# Nanobody design against bacterial small ribosomal subunit protein bS6

Target, bS6: MRKYEVLFIANPDIDEDSLNGVIEKISGWIQASGGVVEKVENWGKKRLTYRIQKQRDGQYVLITANMEPSATKELSNNLRFVESIIRSMITLVEE

Starting nanobody, numbered sequentially rather than by an antibody scheme: QVQLQESGGGLVQAGGSLRLSCAASGSTGPFNWMGWYRQAPGKLRELVAAISSSGIANYADSVKGRFTISRDNAKNTVYLQMNSLKAEDTAVYYCNALLRESGRYEVYWGQGTQVTVSS

Backbone model:
């Protein structure tokens, strides 16, 4: 188990129920891999300017989770098929 | 303040059944997913079952076919029916939920309830 940050950007016009559904789906994949969701942060629009070199319109959500390193590749692949996600990134949290 | 209150744990013989309940208080919701993790002494906390707001359930392989998760959204309560209990099911069971409120999300944990399965 290692600590990861899963950042995704959803369509700017996504409604709350649809965004909640995306969060449920990602959480379900993390849980099914044996992981634990520790935190979910809805950053809204235009929160990140420094850590991501490009700003994009959309709804920014950060999920912090403990996962096996082997599970992150499958999660990344699954995220590519979520139609409402414009971009996603999984980053290992160093101490 | 939001609190998760577990109940229904206890001592049971192998092959028996227990029903856990977890009620959320201090918020009307809506809740995203709700569920249970468990931790036996000397082991990592592991998923038992989780259920989405629409009722889609996810189970650990070790409990499939024996445990059933359900929820009552009006009461913000999640239930775990545990049948055909085995000694390896002995653990502290923790309620876990994601509260969804006005564009904010918060993860909550209960204090845990002991389940002990004797032979």
């Amino acid at each position: 188990m290692r600590k990861y940050e899963v950042l995704f950007i959803a369509n700017p016009d996504i409604d709350e129920d649809s965004l909640n559904g995306v969060i449920e789906k990602i959480s379900g994949w993390i849980q099914a891999s044996g992981g634990v969701v520790e935190k979910v942060e809805n950053w809204g629009k235009k929160r990140l300017t420094y850590r991501i070199q490009k700003q994009r319109d959309g709804q920014y959500v950060l999920i912090t989770a403990n996962m096996e390193p082997s599970a992150t590749k499958e999660l990344s692949n699954n995220l590519r098929f979520v139609e409402s996600i414009i971009r996603s990134m999984i980053t290992l949290v160093e101490e | 303040q939001v609190q998760l209150q577990e109940s229904g744990g206890g001592l049971v013989q192998a092959g028996g059944s227990l029903r856990l309940s977890c009620a959320a208080s201090g918020s009307t919701g809506p809740f995203n997913w709700m569920g249970w993790y468990r931790q036996a002494p000397g082991k990592l906390r592991e998923l038992v079952a989780a259920i989405s707001s629409s009722g889609i359930a996810n189970y650990a392989d070790s409990v499939k076919g024996r445990f059933t998760i359900s929820r009552d959204n009006a009461k913000n309560t999640v239930y775990l029916q545990m049948n055909s209990l085995k000694a390896e099911d002995t653990a502290v069971y923790y309620c876990n939920a994601l509260l969804r409120e006005s564009g904010r999300y918060e993860v909550y944990w209960g204090q845990g309830t002991q389940v002990t399965v004797s032979s």

All structures and effects described here are computed predictions, and none has been checked by experiment.

## 1. L98N, R100K, S102G

With L98N, R100K and S102G in CDR3, predicted affinity fell sharply relative to the starting sequence, which remained the parent. Binder L98 had rested against target V40, while binder R100 formed salt bridges with target E16 and D17. Binder S102 only grazed target E16. The variant could not be placed reliably on the target. Putting a polar asparagine beside a valine may have been costly, and lysine keeps arginine's charge but has fewer hydrogen-bond donors.

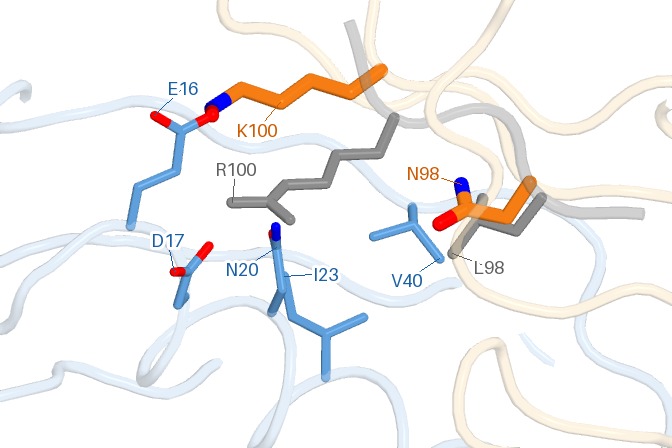
R100K and L98N near target E16, D17 and V40, with old side chains in gray, new ones in orange and target residues in blue. The close-ups each come from a single predicted structure, whose polar contacts are dashed; the discussion ignores those that don't recur across predictions.

## 2. L98F, S102R

With L98F and S102R in place, the binder was predicted to underperform the parent sequence by a wide margin. Binder F98 lay against target S27 and V37 instead of V40, and binder R102 still only brushed target E16. Binder N32, S53 and R100 also lost polar contacts with target N20, E24 and D17, respectively. The larger ring may have disturbed the fit.

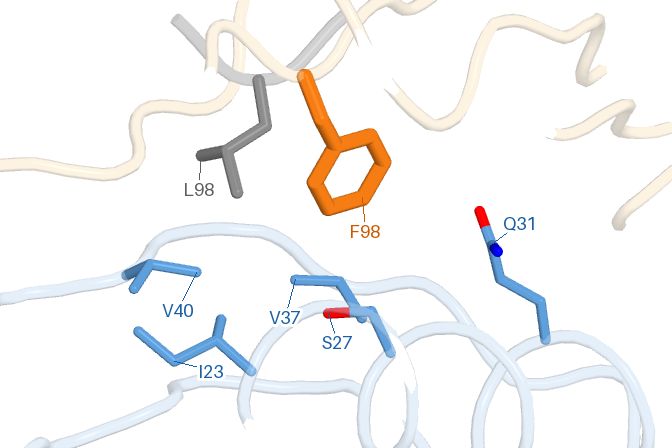
L98F among target S27, V37 and V40.

## 3. N32I, W33Y, V107I

After N32I and W33Y in CDR1 and V107I in CDR3, the binder was predicted to bind more tightly, and this variant became the parent sequence. Binder I32 gave up asparagine's hydrogen bonds to target N20 but lay against both N20 and E24. Binder Y33 still touched target S27, without tryptophan's hydrogen bond or its contact with target V37. Binder I107 covered target strand residues V37, E38 and K39, where valine had reached only E38. Binder R100 exchanged its salt bridge to target D17 for a hydrogen bond to N20. Better nonpolar packing may have outweighed the lost polar bonds, though no mutation was tested alone.

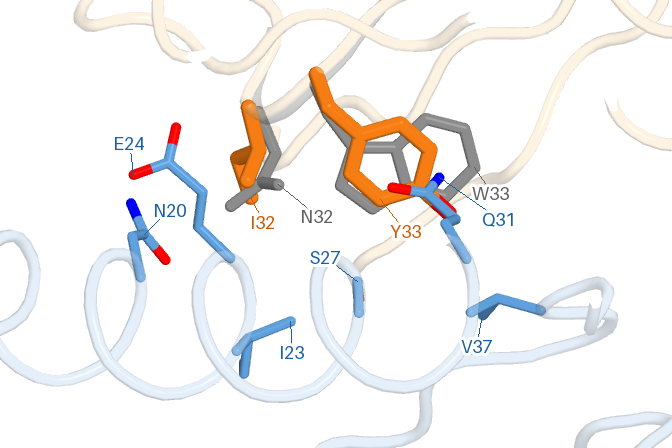
W33Y and N32I beside target N20, E24, S27 and V37.

## 4. S52P, S53P

The CDR2 mutations S52P and S53P were predicted to destabilize the complex severely. Binder S52 had leaned on target helix residue E24, and binder S53 had hydrogen-bonded to it through both backbone and side chain. Neither proline kept a lasting contact. Proline has no backbone NH or hydroxyl to offer a carboxylate, and consecutive prolines may also have distorted the loop.

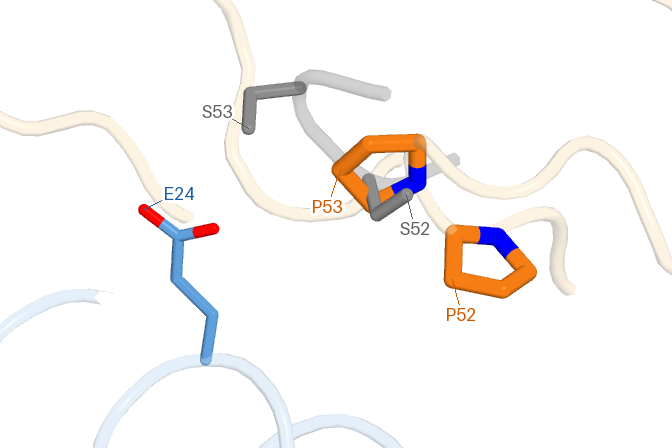
S53P and S52P next to target E24.

## 5. S52H, S53Y, G103Y

Following S52H, S53Y and G103Y, the binder was expected to hold the target far less tightly. The binder's serines had met target E24, and its G103, in CDR3, had lightly touched target N42. No dependable binding arrangement emerged. Rings may have crowded the space around E24, or losing glycine may have restricted CDR3.

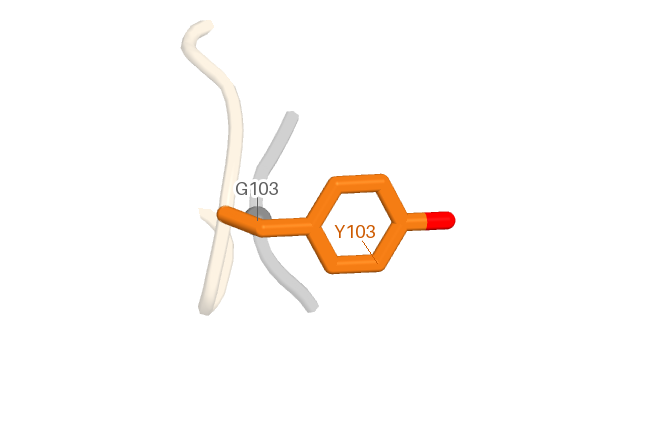
G103Y, with no target residue near enough to be drawn.

## 6. Y33S, S53W, Y105F

With Y33S, S53W and Y105F, the binder was expected to bind much less tightly. Its position became uncertain, so only the old contacts offered clues. The mutations removed the ring touching target S27 and put a bulky indole beside target E24. In CDR3, binder Y105 had hydrogen-bonded to target N20 while lying across I23, V40 and N42, and phenylalanine keeps that ring but lacks its hydroxyl.

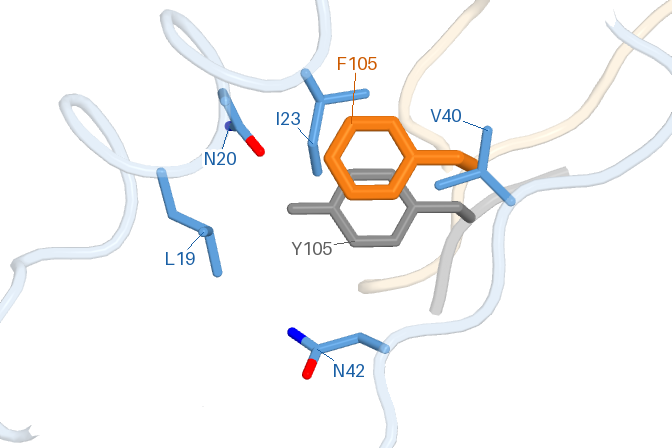
Y105F among target N20, I23, V40 and N42.

## 7. Y33P, S52L, Y105N

For the variant Y33P, S52L and Y105N, computed affinity dropped far below that of the parent sequence. No credible complex was obtained. The binder lost the aromatic rings that had met target S27 and the hydrophobic I23 and V40, and gained a nonpolar leucine beside charged target E24. Any of these could have contributed.

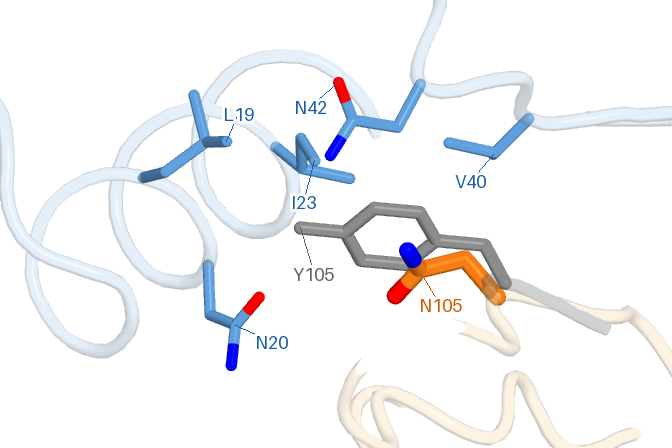
Y105N near target N20, I23 and V40, with the variant overlaid on the earlier design's pose.

## 8. I32N, S52R, L98W

Carrying I32N, S52R and L98W, the binder was predicted to fall well short of the parent sequence. It found no convincing placement. Binder I32 had touched target N20 and E24, but asparagine there had been workable in the starting design. Suspicion therefore fell more on the bulk of arginine beside target E24, despite its complementary charge, or of tryptophan beside target V40.

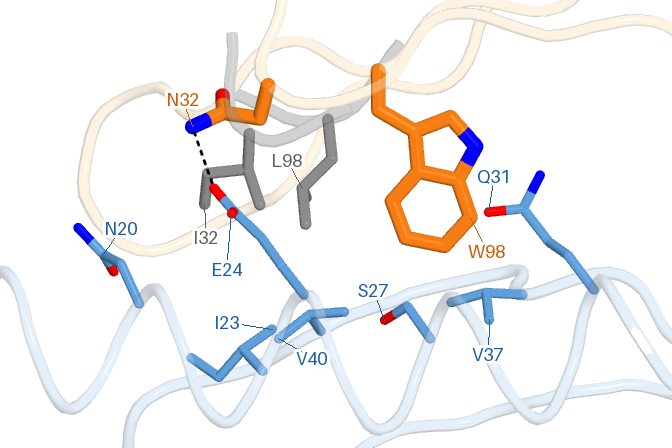
L98W and I32N near target N20, E24 and V40.

## 9. Y33F, L98F, R100F

After Y33F, L98F and R100F, the binder was predicted to bind much more loosely. Its orientation on the target was unresolved. Binder Y33 had met target S27, and binder R100 had paired with target E16 and hydrogen-bonded to N20. Phenylalanine supplies neither charge nor a polar tip, and at binder position 98, facing target V40, it had already accompanied a large predicted loss in variant 2.

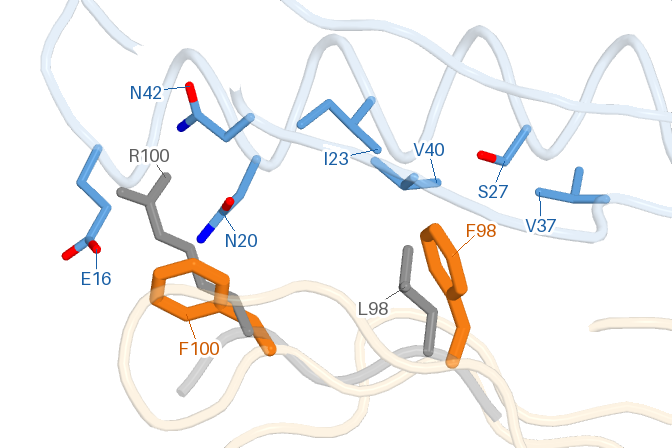
R100F and L98F near target E16, N20 and V40.

## 10. L98M, R100T, Y105L

The combination L98M, R100T and Y105L greatly destabilized the modelled complex. The binder shifted, with its M98 meeting target S27 instead of V40 and its T100 losing target E16 and only skimming N20. Binder L105 still reached target N20 and I23, but not V40 or N42. Framework L44 of the binder picked up target M1, R2 and N66, while binder Y37 lost its hydrogen bond to target G35. The original CDR3 side chains probably helped hold the binder against the strand.

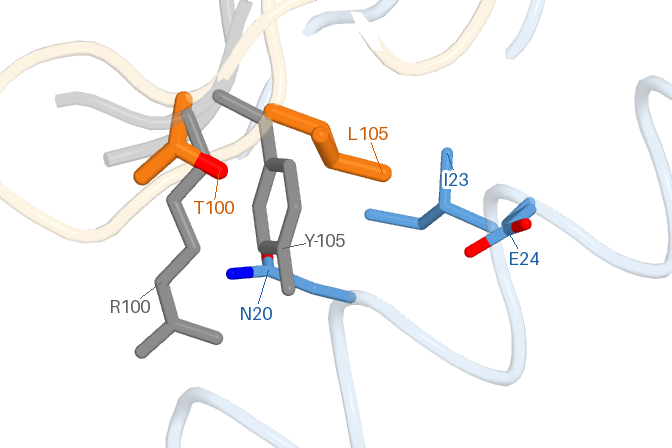
Y105L and R100T near target N20, I23 and E24, with the old binder overlaid on the new pose.

## 11. T28G, S53A

Following T28G in CDR1 and S53A in CDR2, the binder was predicted to grip the target more tightly, and this variant became the parent sequence. Binder position 28 made no persistent contact before or after. Binder A53 lost serine's hydrogen bonds to target E24, but binder S52 and S54 formed new ones, S54 through both backbone and side chain. A small residue at 53 may have let its neighbors engage the carboxylate better, although an indirect effect of G28 in the binder could not be excluded.

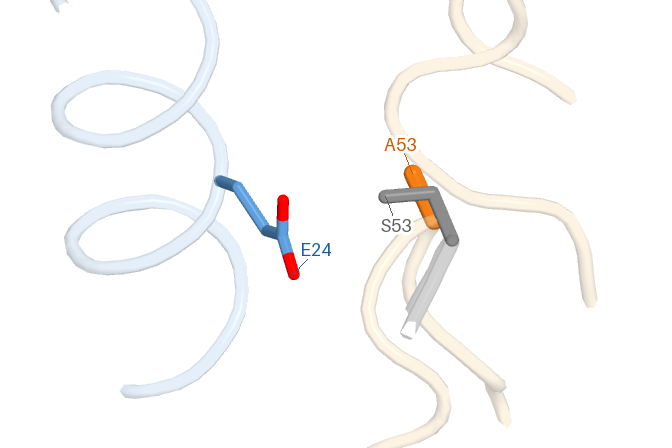
S53A beside target E24.

## 12. S52D, L98I, R100K

With S52D, L98I and R100K, the binder was expected to bind far less tightly. No trustworthy arrangement was found. Aspartate replaced a hydrogen-bond donor to target E24 with a like charge, which probably repelled it. The other mutations were conservative, but altered the shapes facing target V40 and E16.

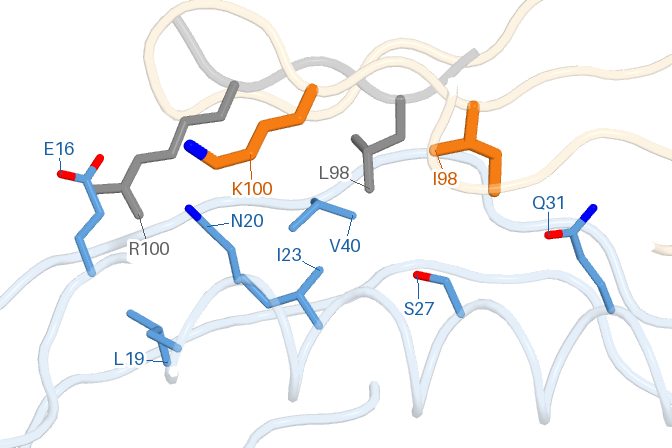
R100K and L98I near target E16, N20 and V40.

## 13. P30I, F31I, L99I

With P30I and F31I in CDR1 and L99I in CDR3, predicted affinity increased, and the variant became the parent sequence. None of the old residues had held a stable contact with the target, and of the new ones only binder I30 brushed target N20. The contacts did not explain the gain, which may have come from loop shape.

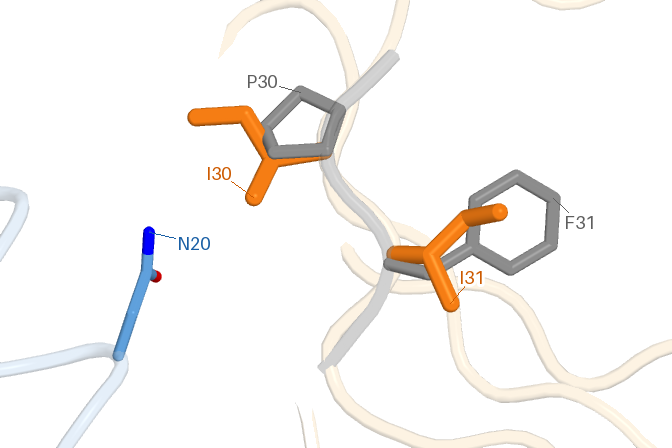
P30I and F31I near target N20.

## 14. S52T, S54N, L98V

With S52T, S54N and L98V in place, the binder was predicted to perform far below the parent sequence. It could not be positioned with any certainty. Both binder serines had hydrogen-bonded to target E24. Threonine and asparagine can also donate such bonds, but their extra bulk may not have fitted, and valine may have been too short to reach target V40.

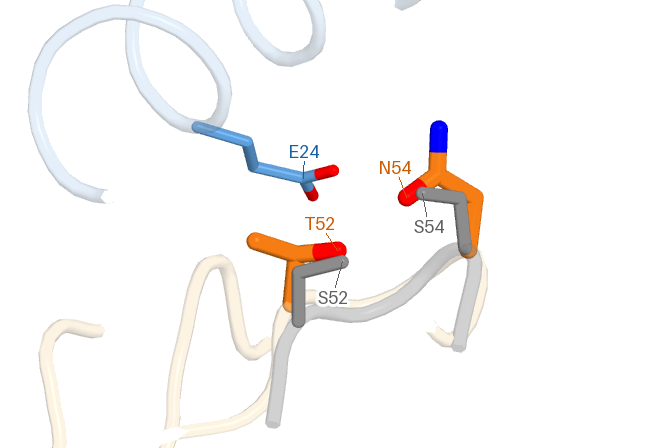
S52T and S54N beside target E24.

## 15. S54G, R100M

After S54G and R100M, the binder was expected to bind about as before, and the parent sequence was kept. Binder G54 retained the backbone hydrogen bond to target E24, and the backbone of binder A53 added one, perhaps compensating for the lost hydroxyl. Binder M100 still lay against target E16, without arginine's salt bridge or its hydrogen bond to target N20. A positive charge thus seemed dispensable here, at least alongside S54G.

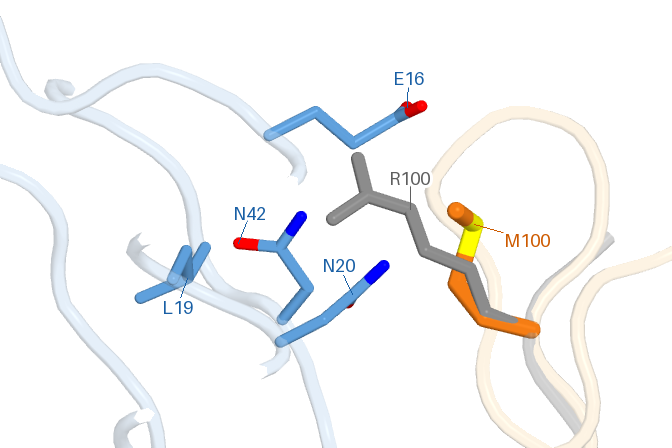
R100M near target E16 and N20.

## 16. I32T, Y33W

Together, I32T and Y33W were predicted to destabilize the complex markedly. Binder T32 kept target E24 but lost N20. Binder W33 met target G28 and Q31 instead of S27 and hydrogen-bonded to the backbone of E24. Target E24 gained binder R100 and Y105 as partners but lost binder S52, and binder L47 left target Q31. Tryptophan had been accommodated in the starting design, so this rearrangement probably depended on its new neighbors.

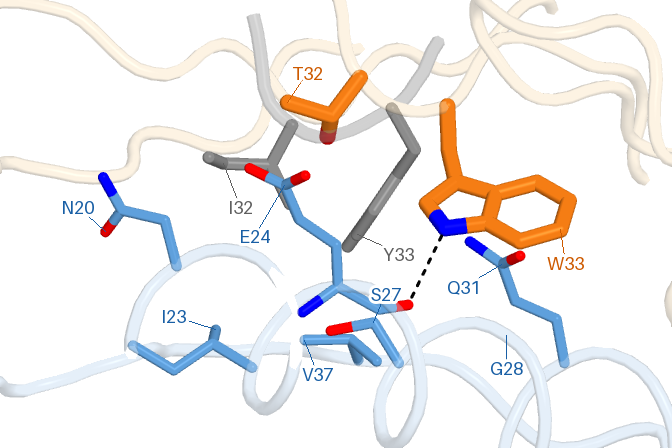
Y33W and I32T near target N20, E24, S27, G28 and Q31.

## The resulting design

Variant 13 was the best overall, with a confidently modelled interface and predicted binding far better than at the start. It carried T28G, P30I, F31I, N32I, W33Y, S53A, L99I and V107I.

Final sequence: QVQLQESGGGLVQAGGSLRLSCAASGSGGIIIYMGWYRQAPGKLRELVAAISASGIANYADSVKGRFTISRDNAKNTVYLQMNSLKAEDTAVYYCNALIRESGRYEIYWGQGTQVTVSS

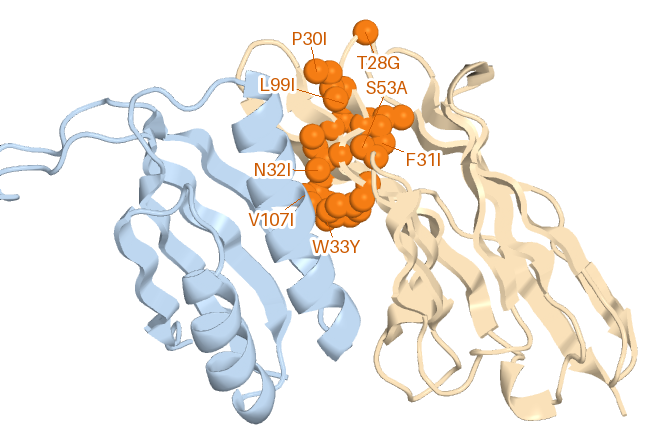
The final complex, with the target in pale blue, the binder in pale orange and side chains that differ from the start as orange spheres.

## What the predictions favor against bS6

The predictions favored a binder that covered both the target's helix from E16 to A32 and its strand from V36 to N42. Because mutations always came in groups, the preferences at single positions are inferences.

On the helix, target E24 favored small CDR2 residues offering hydrogen bonds, as binder S52 and S54 did with alanine between them. Nonpolar binder I32 suited target N20 and E24, and aromatic binder Y33 suited target S27. Target E16 accepted a long, flexible arginine or methionine at binder position 100. Binder L47 and N58 held the helix's far end, around target G28, Q31 and A32.

On the strand, the predictions favored binder L98 against target V40, the ring of binder Y105 across target I23, V40 and N42, and binder I107 along target V37 to K39. Binder G103 offered its backbone to target N42, while framework Y37 and W109 of the binder met target V36.

The changes to avoid were proline, bulk or negative charge in CDR2 beside target E24, and any replacement of binder S52, L98 or Y105. Every variant that included one of these, however conservative, was predicted to bind far worse.